Substitutions in a minibinder against a YlbF family regulator

The target is a YlbF family regulator from Verrucomicrobiota.

Target sequence: METNSENSVILEKTRELCQAIIEQLDFQTIRHRVDAFLADESIKLQYQELSDRGAMLQHKQQTGMPLDMAEIAEFEKRREAFLSSPVAQGFLDAQQAMQQVQESVNQYVTKTFELGRMPQKEDFDHGSCGHGCGCSH

Starting binder sequence: NEELEFKLRLLKFQYQMAQNQRFILRFFFARNGSPSSRRLYRRAMKELEGIIKKALKKIKYLSKILKKEEKKQ

Computed backbone of the complex, before any changes:
Amino acid sequence: METNSENSVILEKTRELCQAIIEQLDFQTIRHRVDAFLADESIKLQYQELSDRGAMLQHKQQTGMPLDMAEIAEFEKRREAFLSSPVAQGFLDAQQAMQQVQESVNQYVTKTFELGRMPQKEDFDHGSCGHGCGCSH
Amino acid sequence: NEELEFKLRLLKFQYQMAQNQRFILRFFFARNGSPSSRRLYRRAMKELEGIIKKALKKIKYLSKILKKEEKKQ
Repeated sequence: METNSENSVILEKTRELCQAIIEQLDFQTIRHRVDAFLADESIKLQYQELSDRGAMLQHKQQTGMPLDMAEIAEFEKRREAFLSSPVAQGFLDAQQAMQQVQESVNQYVTKTFELGRMPQKEDFDHGSCGHGCGCSH
Repeated sequence: NEELEFKLRLLKFQYQMAQNQRFILRFFFARNGSPSSRRLYRRAMKELEGIIKKALKKIKYLSKILKKEEKKQ
């Protein structure tokens, strides 16, 4: 009896939220896209190479070394080649779909605790994210 | 300013990389429930959340600087 009175309404609404997430997101497609990415050795090698090149450029920036224009051009070329792959696009689409829902939920919950009242549209940082606020990519 | 614009693109790339790693870890954890995997998962997620938060803060800062530079010119 007592255990139900403290959080039962919040837990009920949280369960309803989880059900809405399940109904909105196609988790079978998300799983397929993630599995396809992880099983594709060629795309994983392209991803690793792109990651290594990005890390090298970031290290040069952090240590004050000059960035070579040829290195920048090679990084951009490899980034564009990776993004043209349907397997890579599918993986990134799956990540974006889940991230957008999670960010939307987290924004409302976080703002509620910050304000101590129901958040309104005006309470969200619209200057950095543009319209909609889930768009920082 | 082309140097600042590339710096912002590189930060956005590193932010995307960290988000991708977090996404893969979440998916892998749901498929592998061993106790040792859960401990490694929680540690890795904490580190990634820190990286993501820092990267987003830097991206917002540089984006504001670039907008101010455009208005001055």

All structures and binding outcomes described here come from computation, and none has been measured.

Round 1. R9N+Q14Y+F27Y is predicted to weaken binding. In the starting binder's first helix, Arg9 forms a salt bridge with target Glu76, Gln14 hydrogen-bonds to the backbone of target Gly54, and Phe27 rests against target Arg31. The variant cannot be placed reliably. Asparagine cannot keep the salt bridge, but the loss cannot be assigned to any one substitution.

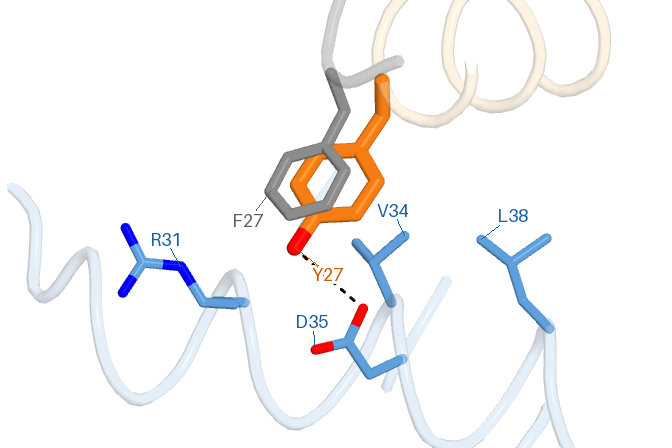
F27Y near target Arg31, Val34, Asp35 and Leu38, with the old side chain gray, the new one orange and target residues blue. In every panel, a dashed line is a polar contact in that particular model; the description keeps to bonds found in a majority of the models.

Round 2. L10D+F13V+F23Y gives a large predicted loss. Binder Leu10 and Phe13 share target Phe75, while binder Phe23 nestles among target Ile30, Val34, Phe91, Ala94, Gln95 and Met98. No dependable binding mode emerges. Adding a charge, shrinking a side chain and introducing a hydroxyl could each disturb these largely nonpolar contacts.

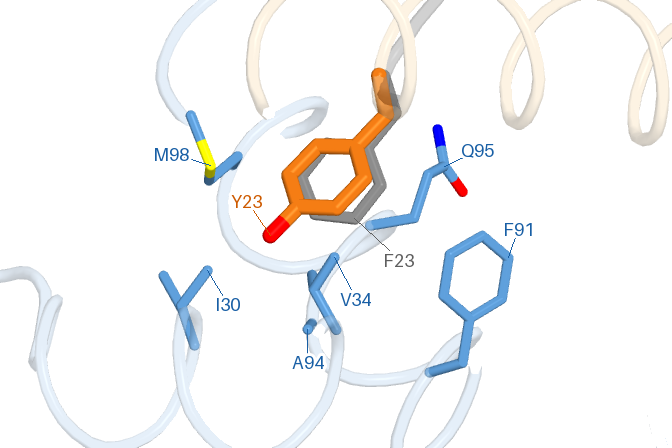
F23Y, overlaid on the earlier design's pose, with target Ile30, Val34, Phe91 and Met98.

Round 3. R31T leaves computed binding about the same. Binder Arg31 lies near the target's own Arg31, a like charge, which threonine only grazes. Removing this apparent repulsion brings no clear benefit, and the starting design remains the parent sequence.

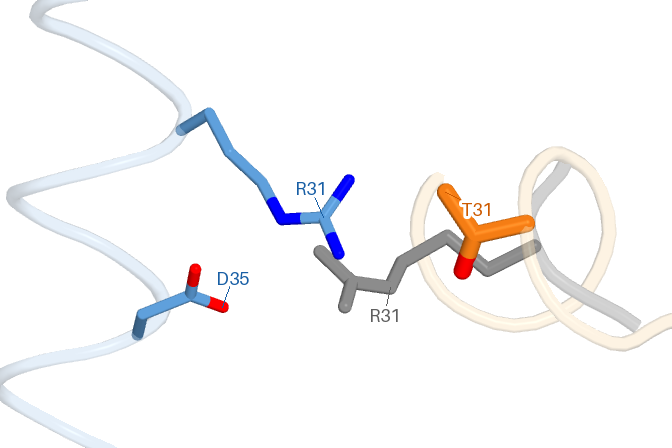
R31T beside target Arg31 and Asp35.

Round 4. F13Q underperforms in silico. Like the phenylalanine, binder Gln13 touches target Leu50 and Phe75, and it also reaches target Arg79, while binder Met17 picks up target Leu50. The added contacts do not compensate, probably because a polar amide covers this hydrophobic patch less well than an aromatic ring.

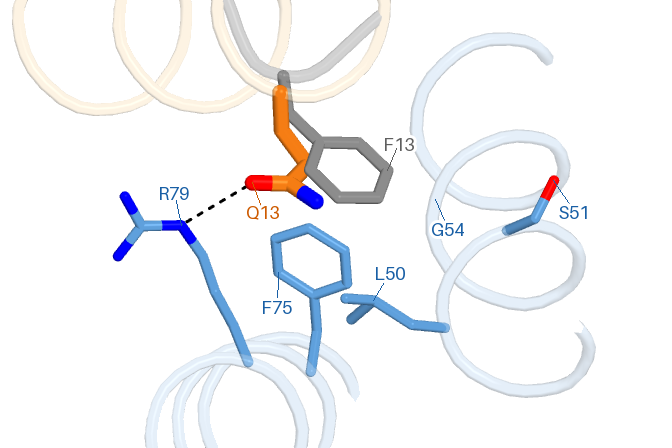
F13Q with target Leu50, Phe75 and Arg79.

Round 5. With F13Y+R22A+F27A, computed binding goes down sharply. The variant, whose placement is uncertain, adds a hydroxyl to the ring that meets target Leu50 and Phe75. It also removes the side chains that hydrogen-bond to target Gln99 and lean on target Arg31. These effects cannot be separated.

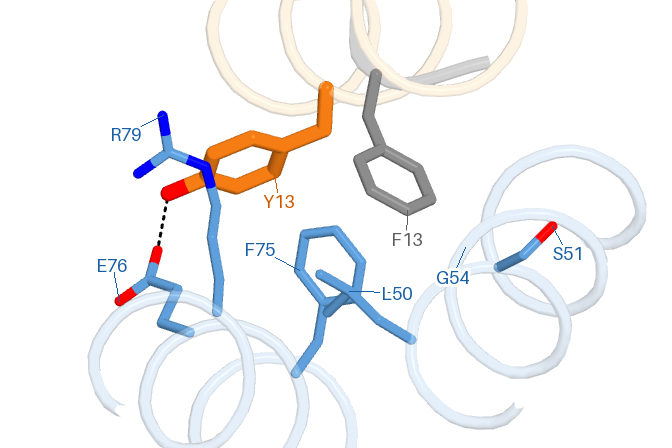
F13Y with target Leu50, Phe75, Glu76 and Arg79.

Round 6. Q14W is inferior by the score. Binder Gln14 bonds to the target Gly54 backbone and lies along target Gln58, whereas tryptophan touches target Ala55 instead. Further along, the hydrogen bond from binder Asn20 to target Tyr47 disappears, and the two Arg31 side chains separate. The bulky indole may shift the helix.

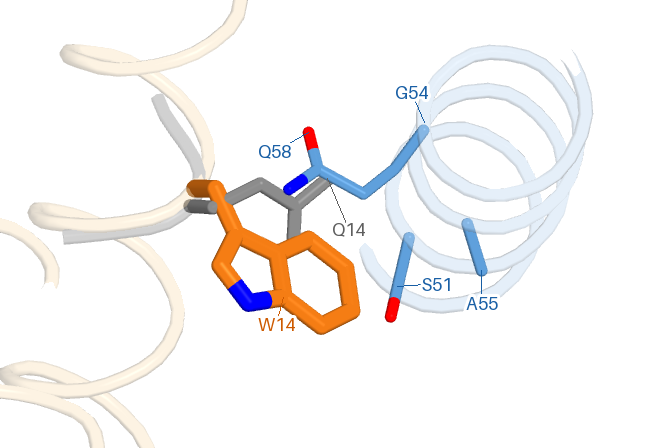
Q14W with target Gly54, Ala55 and Gln58.

Round 7. Q14H is predicted to strengthen binding. Binder His14 keeps the bond to the target Gly54 backbone and the contact with Gln58, while adding contact with target Ala55 and a hydrogen bond to Gln58. A compact polar ring seems to fit where tryptophan does not. This variant becomes the parent sequence.

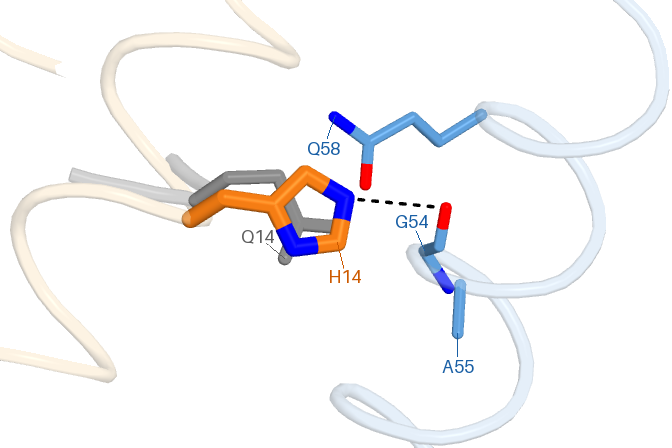
Q14H with target Gly54, Ala55 and Gln58.

Round 8. I24W underperforms badly in silico. In the parent sequence, binder Ile24 sits against target Leu38 and Phe91, and with tryptophan the complex is no longer modelled convincingly. Both residues are hydrophobic, so size or shape is the likely problem.

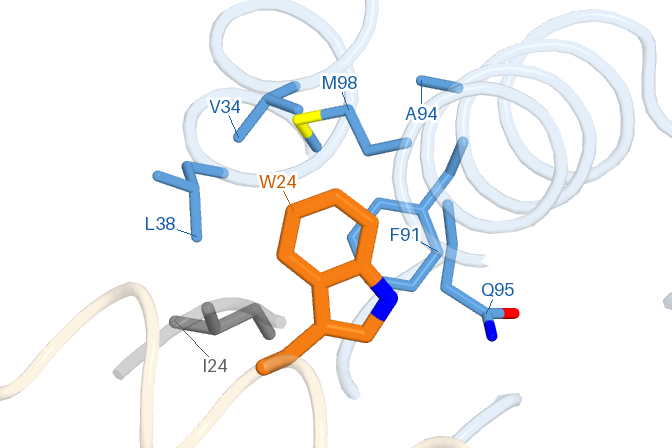
I24W with target Val34, Leu38 and Phe91.

Round 9. N20F+R22F+R26K is predicted to weaken binding greatly. Binder Asn20, Arg22 and Arg26 hydrogen-bond to target Tyr47, Gln99 and Gln102, respectively, and Asn20 also contacts target Phe91. The variant has no trustworthy position on the target. Phenylalanine side chains cannot make those bonds, and one at position 20 may crowd the target's rings, but no substitution is isolated.

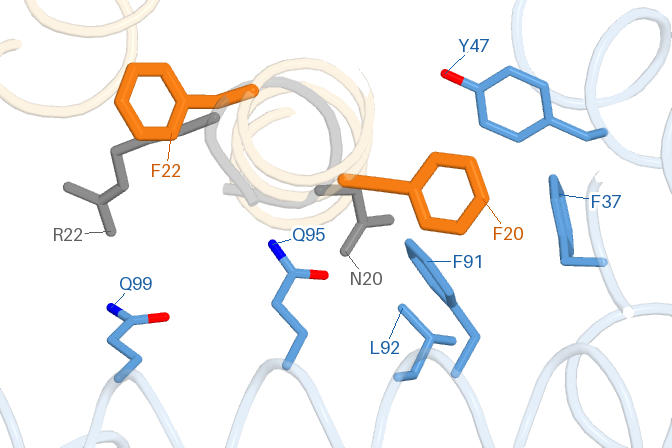
N20F and R22F with target Tyr47, Phe91, Gln95 and Gln99.

Round 10. I24E brings a large predicted loss. The binder again lacks a credible placement, perhaps because a carboxylate is costly to bury against target Leu38 and Phe91. Together with round 8, this suggests that the site needs both nonpolar character and modest size.

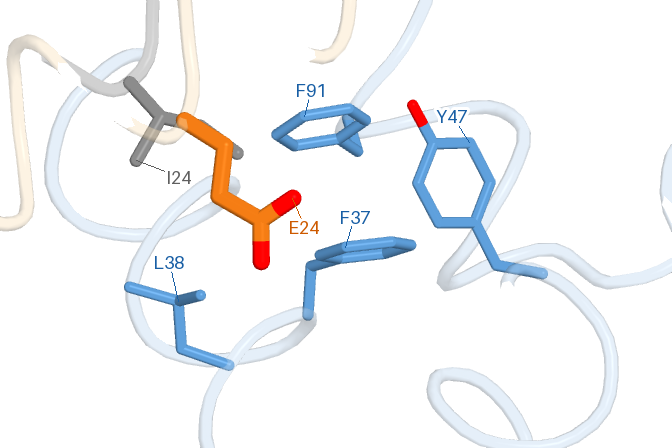
I24E with target Phe37, Leu38, Tyr47 and Phe91.

Round 11. With M17E, computed binding goes up. Binder Met17 lies against target Tyr47 and Ser51, and glutamate trades these contacts for a hydrogen bond to Ser51. Binder Phe6 also gains contact with target Leu57. Unlike position 24, this site offers a hydroxyl partner, which may explain why a carboxylate suits it. Glu17 joins His14 in the parent sequence.

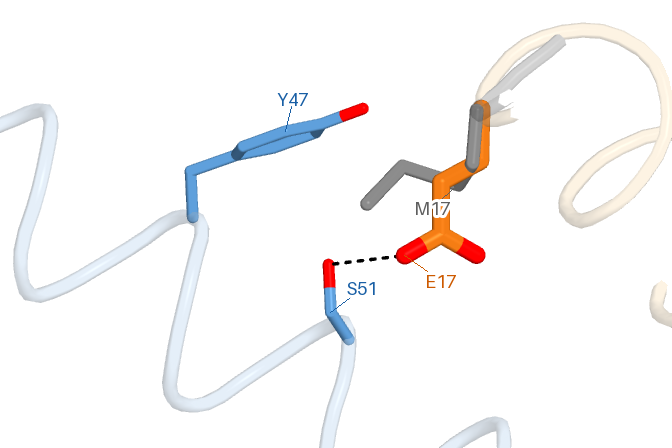
M17E with target Tyr47 and Ser51.

Round 12. E3Q is level with the parent sequence by the score. Binder Glu3 has no persistent target contact, and glutamine only brushes target Gln61. The charge here appears unimportant, and the substitution is not kept.

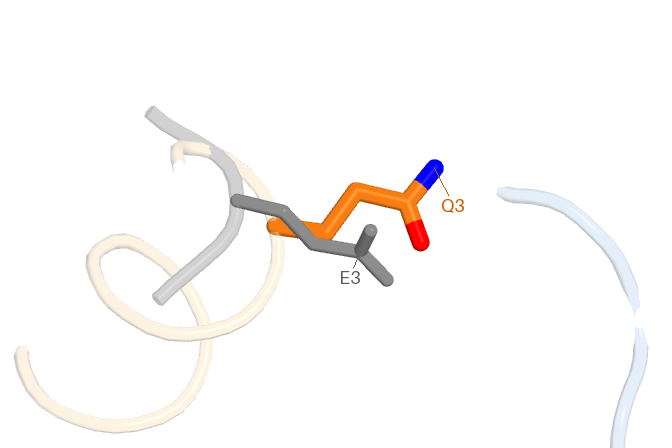
E3Q, with no target residue close enough to be drawn.

Round 13. E2P makes little difference to predicted binding. Neither residue engages the target steadily, and proline is often tolerated at the start of a helix. The parent sequence stays as it is.

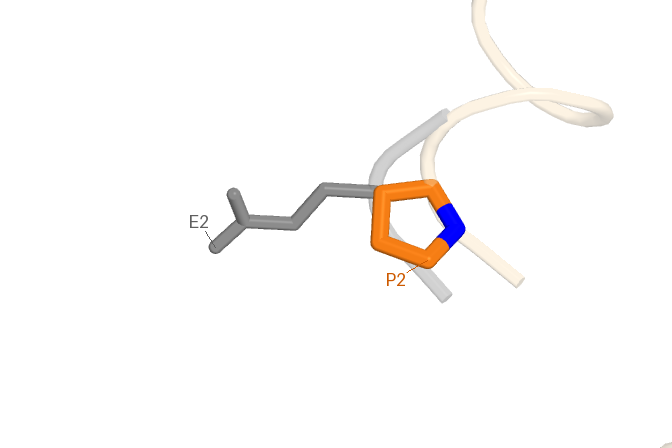
E2P, with no target residue near enough to appear.

Round 14. K7I+F13Q+I24Y is far inferior by the score. It alters binder contacts with target Gln61 (Lys7), Leu50, Ser51 and Phe75 (Phe13), and Leu38 and Phe91 (Ile24), and leaves the binding mode unresolved. F13Q alone is unfavorable in round 4, and tyrosine may be too bulky at position 24, but each substitution's share is unknown.

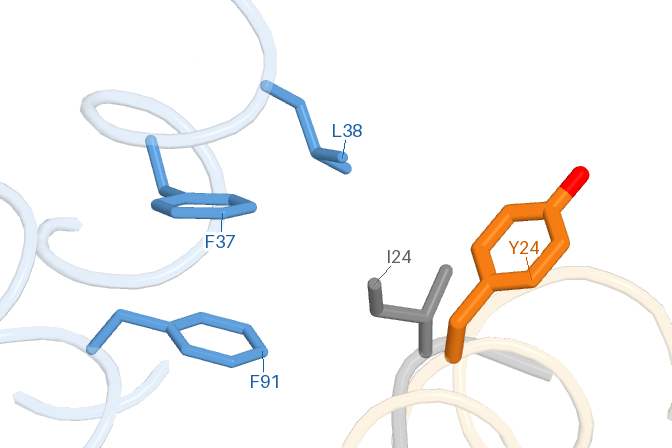
I24Y, overlaid on the earlier design's pose, with target Phe37, Leu38 and Phe91.

Round 15. Y15K+Q19L+R22L yields no clear predicted gain or loss. The binder gives up Tyr15's contact and backbone hydrogen bond with target Cys133, as well as Arg22's bond to target Gln99. Binder Leu19 settles against Gln99, which Gln19 only skims. The lost bonds may be dispensable or offset by the leucine, and the set is not carried forward.

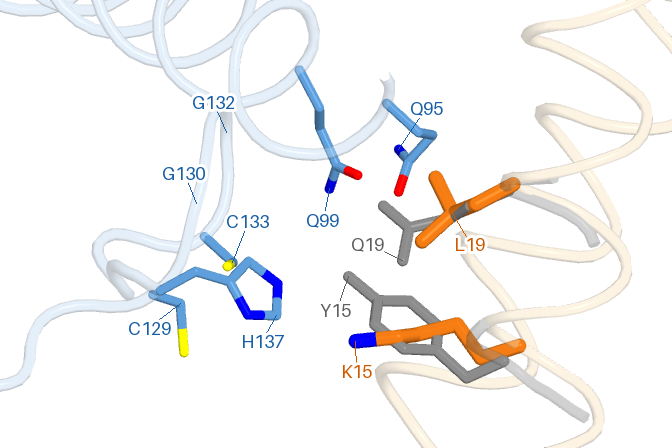
Q19L and Y15K with target Gln95, Gln99, Gly132 and Cys133.

Round 16. Computed binding holds steady with F28L. Binder Phe28 has no stable contact in the parent sequence, and leucine makes only a glancing one with target Leu38. Binder His14 loses its contact and hydrogen bond with target Gly54, which suggests that this bond is not decisive by itself. Phe28 is retained.

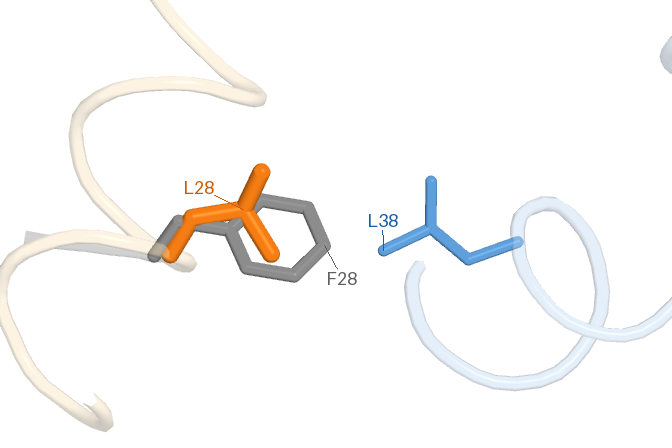
F28L beside target Leu38.

Round 17. F27V performs about as well as the parent sequence in silico. Binder Phe27 covers target Ile30, Arg31, Val34 and Met98, while valine keeps only Arg31 and Val34. A smaller hydrophobic residue seems sufficient here, although the substitution is not adopted.

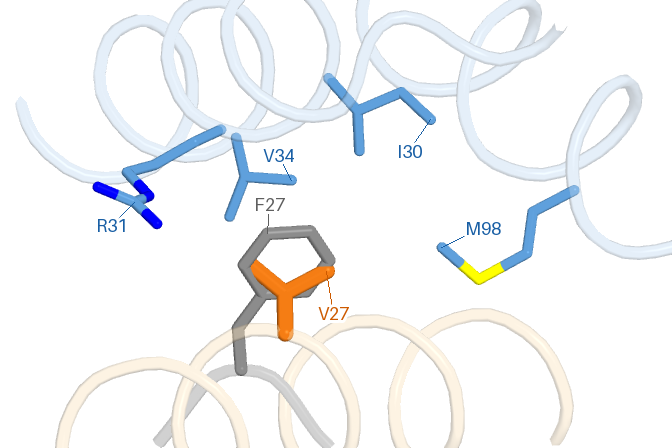
F27V with target Ile30, Arg31, Val34 and Met98.

Round 18. Q19L+R26F+A55W outperforms the parent sequence in silico. Binder Leu19 replaces glutamine's faint contacts with firmer packing against target Gln99. On the binder's second helix, Trp55 reaches target Gln58, where alanine makes no lasting contact. Binder Phe26 gives up the arginine's hydrogen bond to target Gln102 and finds no steady partner, and binder Arg22 loses its bond to Gln99. The new packing may outweigh these losses, but no single substitution can be credited. The whole set is kept.

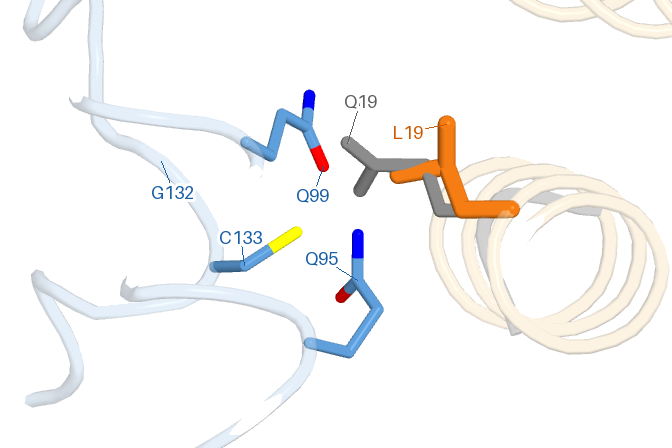
Q19L with target Gln95, Gln99, Gly132 and Cys133.

The best design overall is the round 18 variant, which carries Q14H+M17E+Q19L+R26F+A55W. It is predicted to bind far better than the starting design, and its interface is modelled with confidence.

Final binder sequence: NEELEFKLRLLKFHYQEALNQRFILFFFFARNGSPSSRRLYRRAMKELEGIIKKWLKKIKYLSKILKKEEKKQ

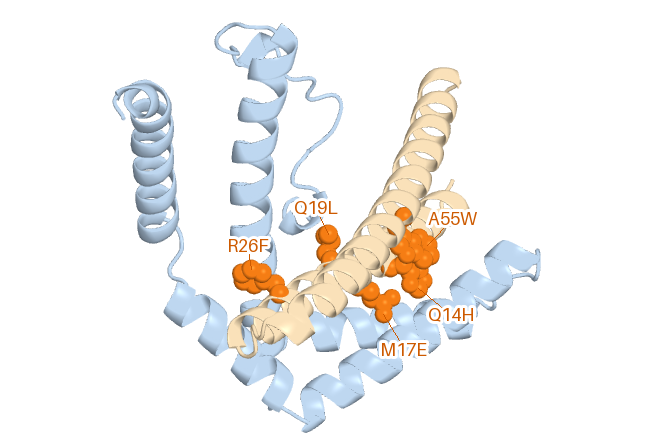
The whole final complex, with the target pale blue, the binder pale orange and side chains that differ from the start as orange spheres.

The predictions favor a long binder helix with hydrophobic anchors at both ends of the interface. At one end, binder Phe6, Leu10 and Phe13 gather around target Phe75, with Leu50 and Leu57 alongside. At the other, binder Phe23 and Ile24 meet the surface formed by target Ile30, Val34, Leu38, Phe91 and Met98. Single substitutions support phenylalanine over glutamine at position 13 and a modest nonpolar residue at 24, while position 27 tolerates valine. The case for positions 6, 10 and 23 rests only on modelled contacts or combined substitutions.

Between the anchors, the predictions favor polar side chains with matching partners: histidine at 14 beside target Gly54 and Gln58, and glutamate at 17 for target Ser51. The final model also retains bonds from binder Arg9, Gln16 and Asn20 to target Glu76, Gln95 and Tyr47, respectively, and pairs binder Arg31 with target Asp35, though none of these is tested alone in the final design. Leu19, Phe26 and Trp55 are favored only as a set, and binder positions 2, 3, 28 and 31 are indifferent to the substitutions tried. The clearest choices to avoid, by these predictions, are glutamine at 13, tryptophan at 14, and a large ring or negative charge at 24.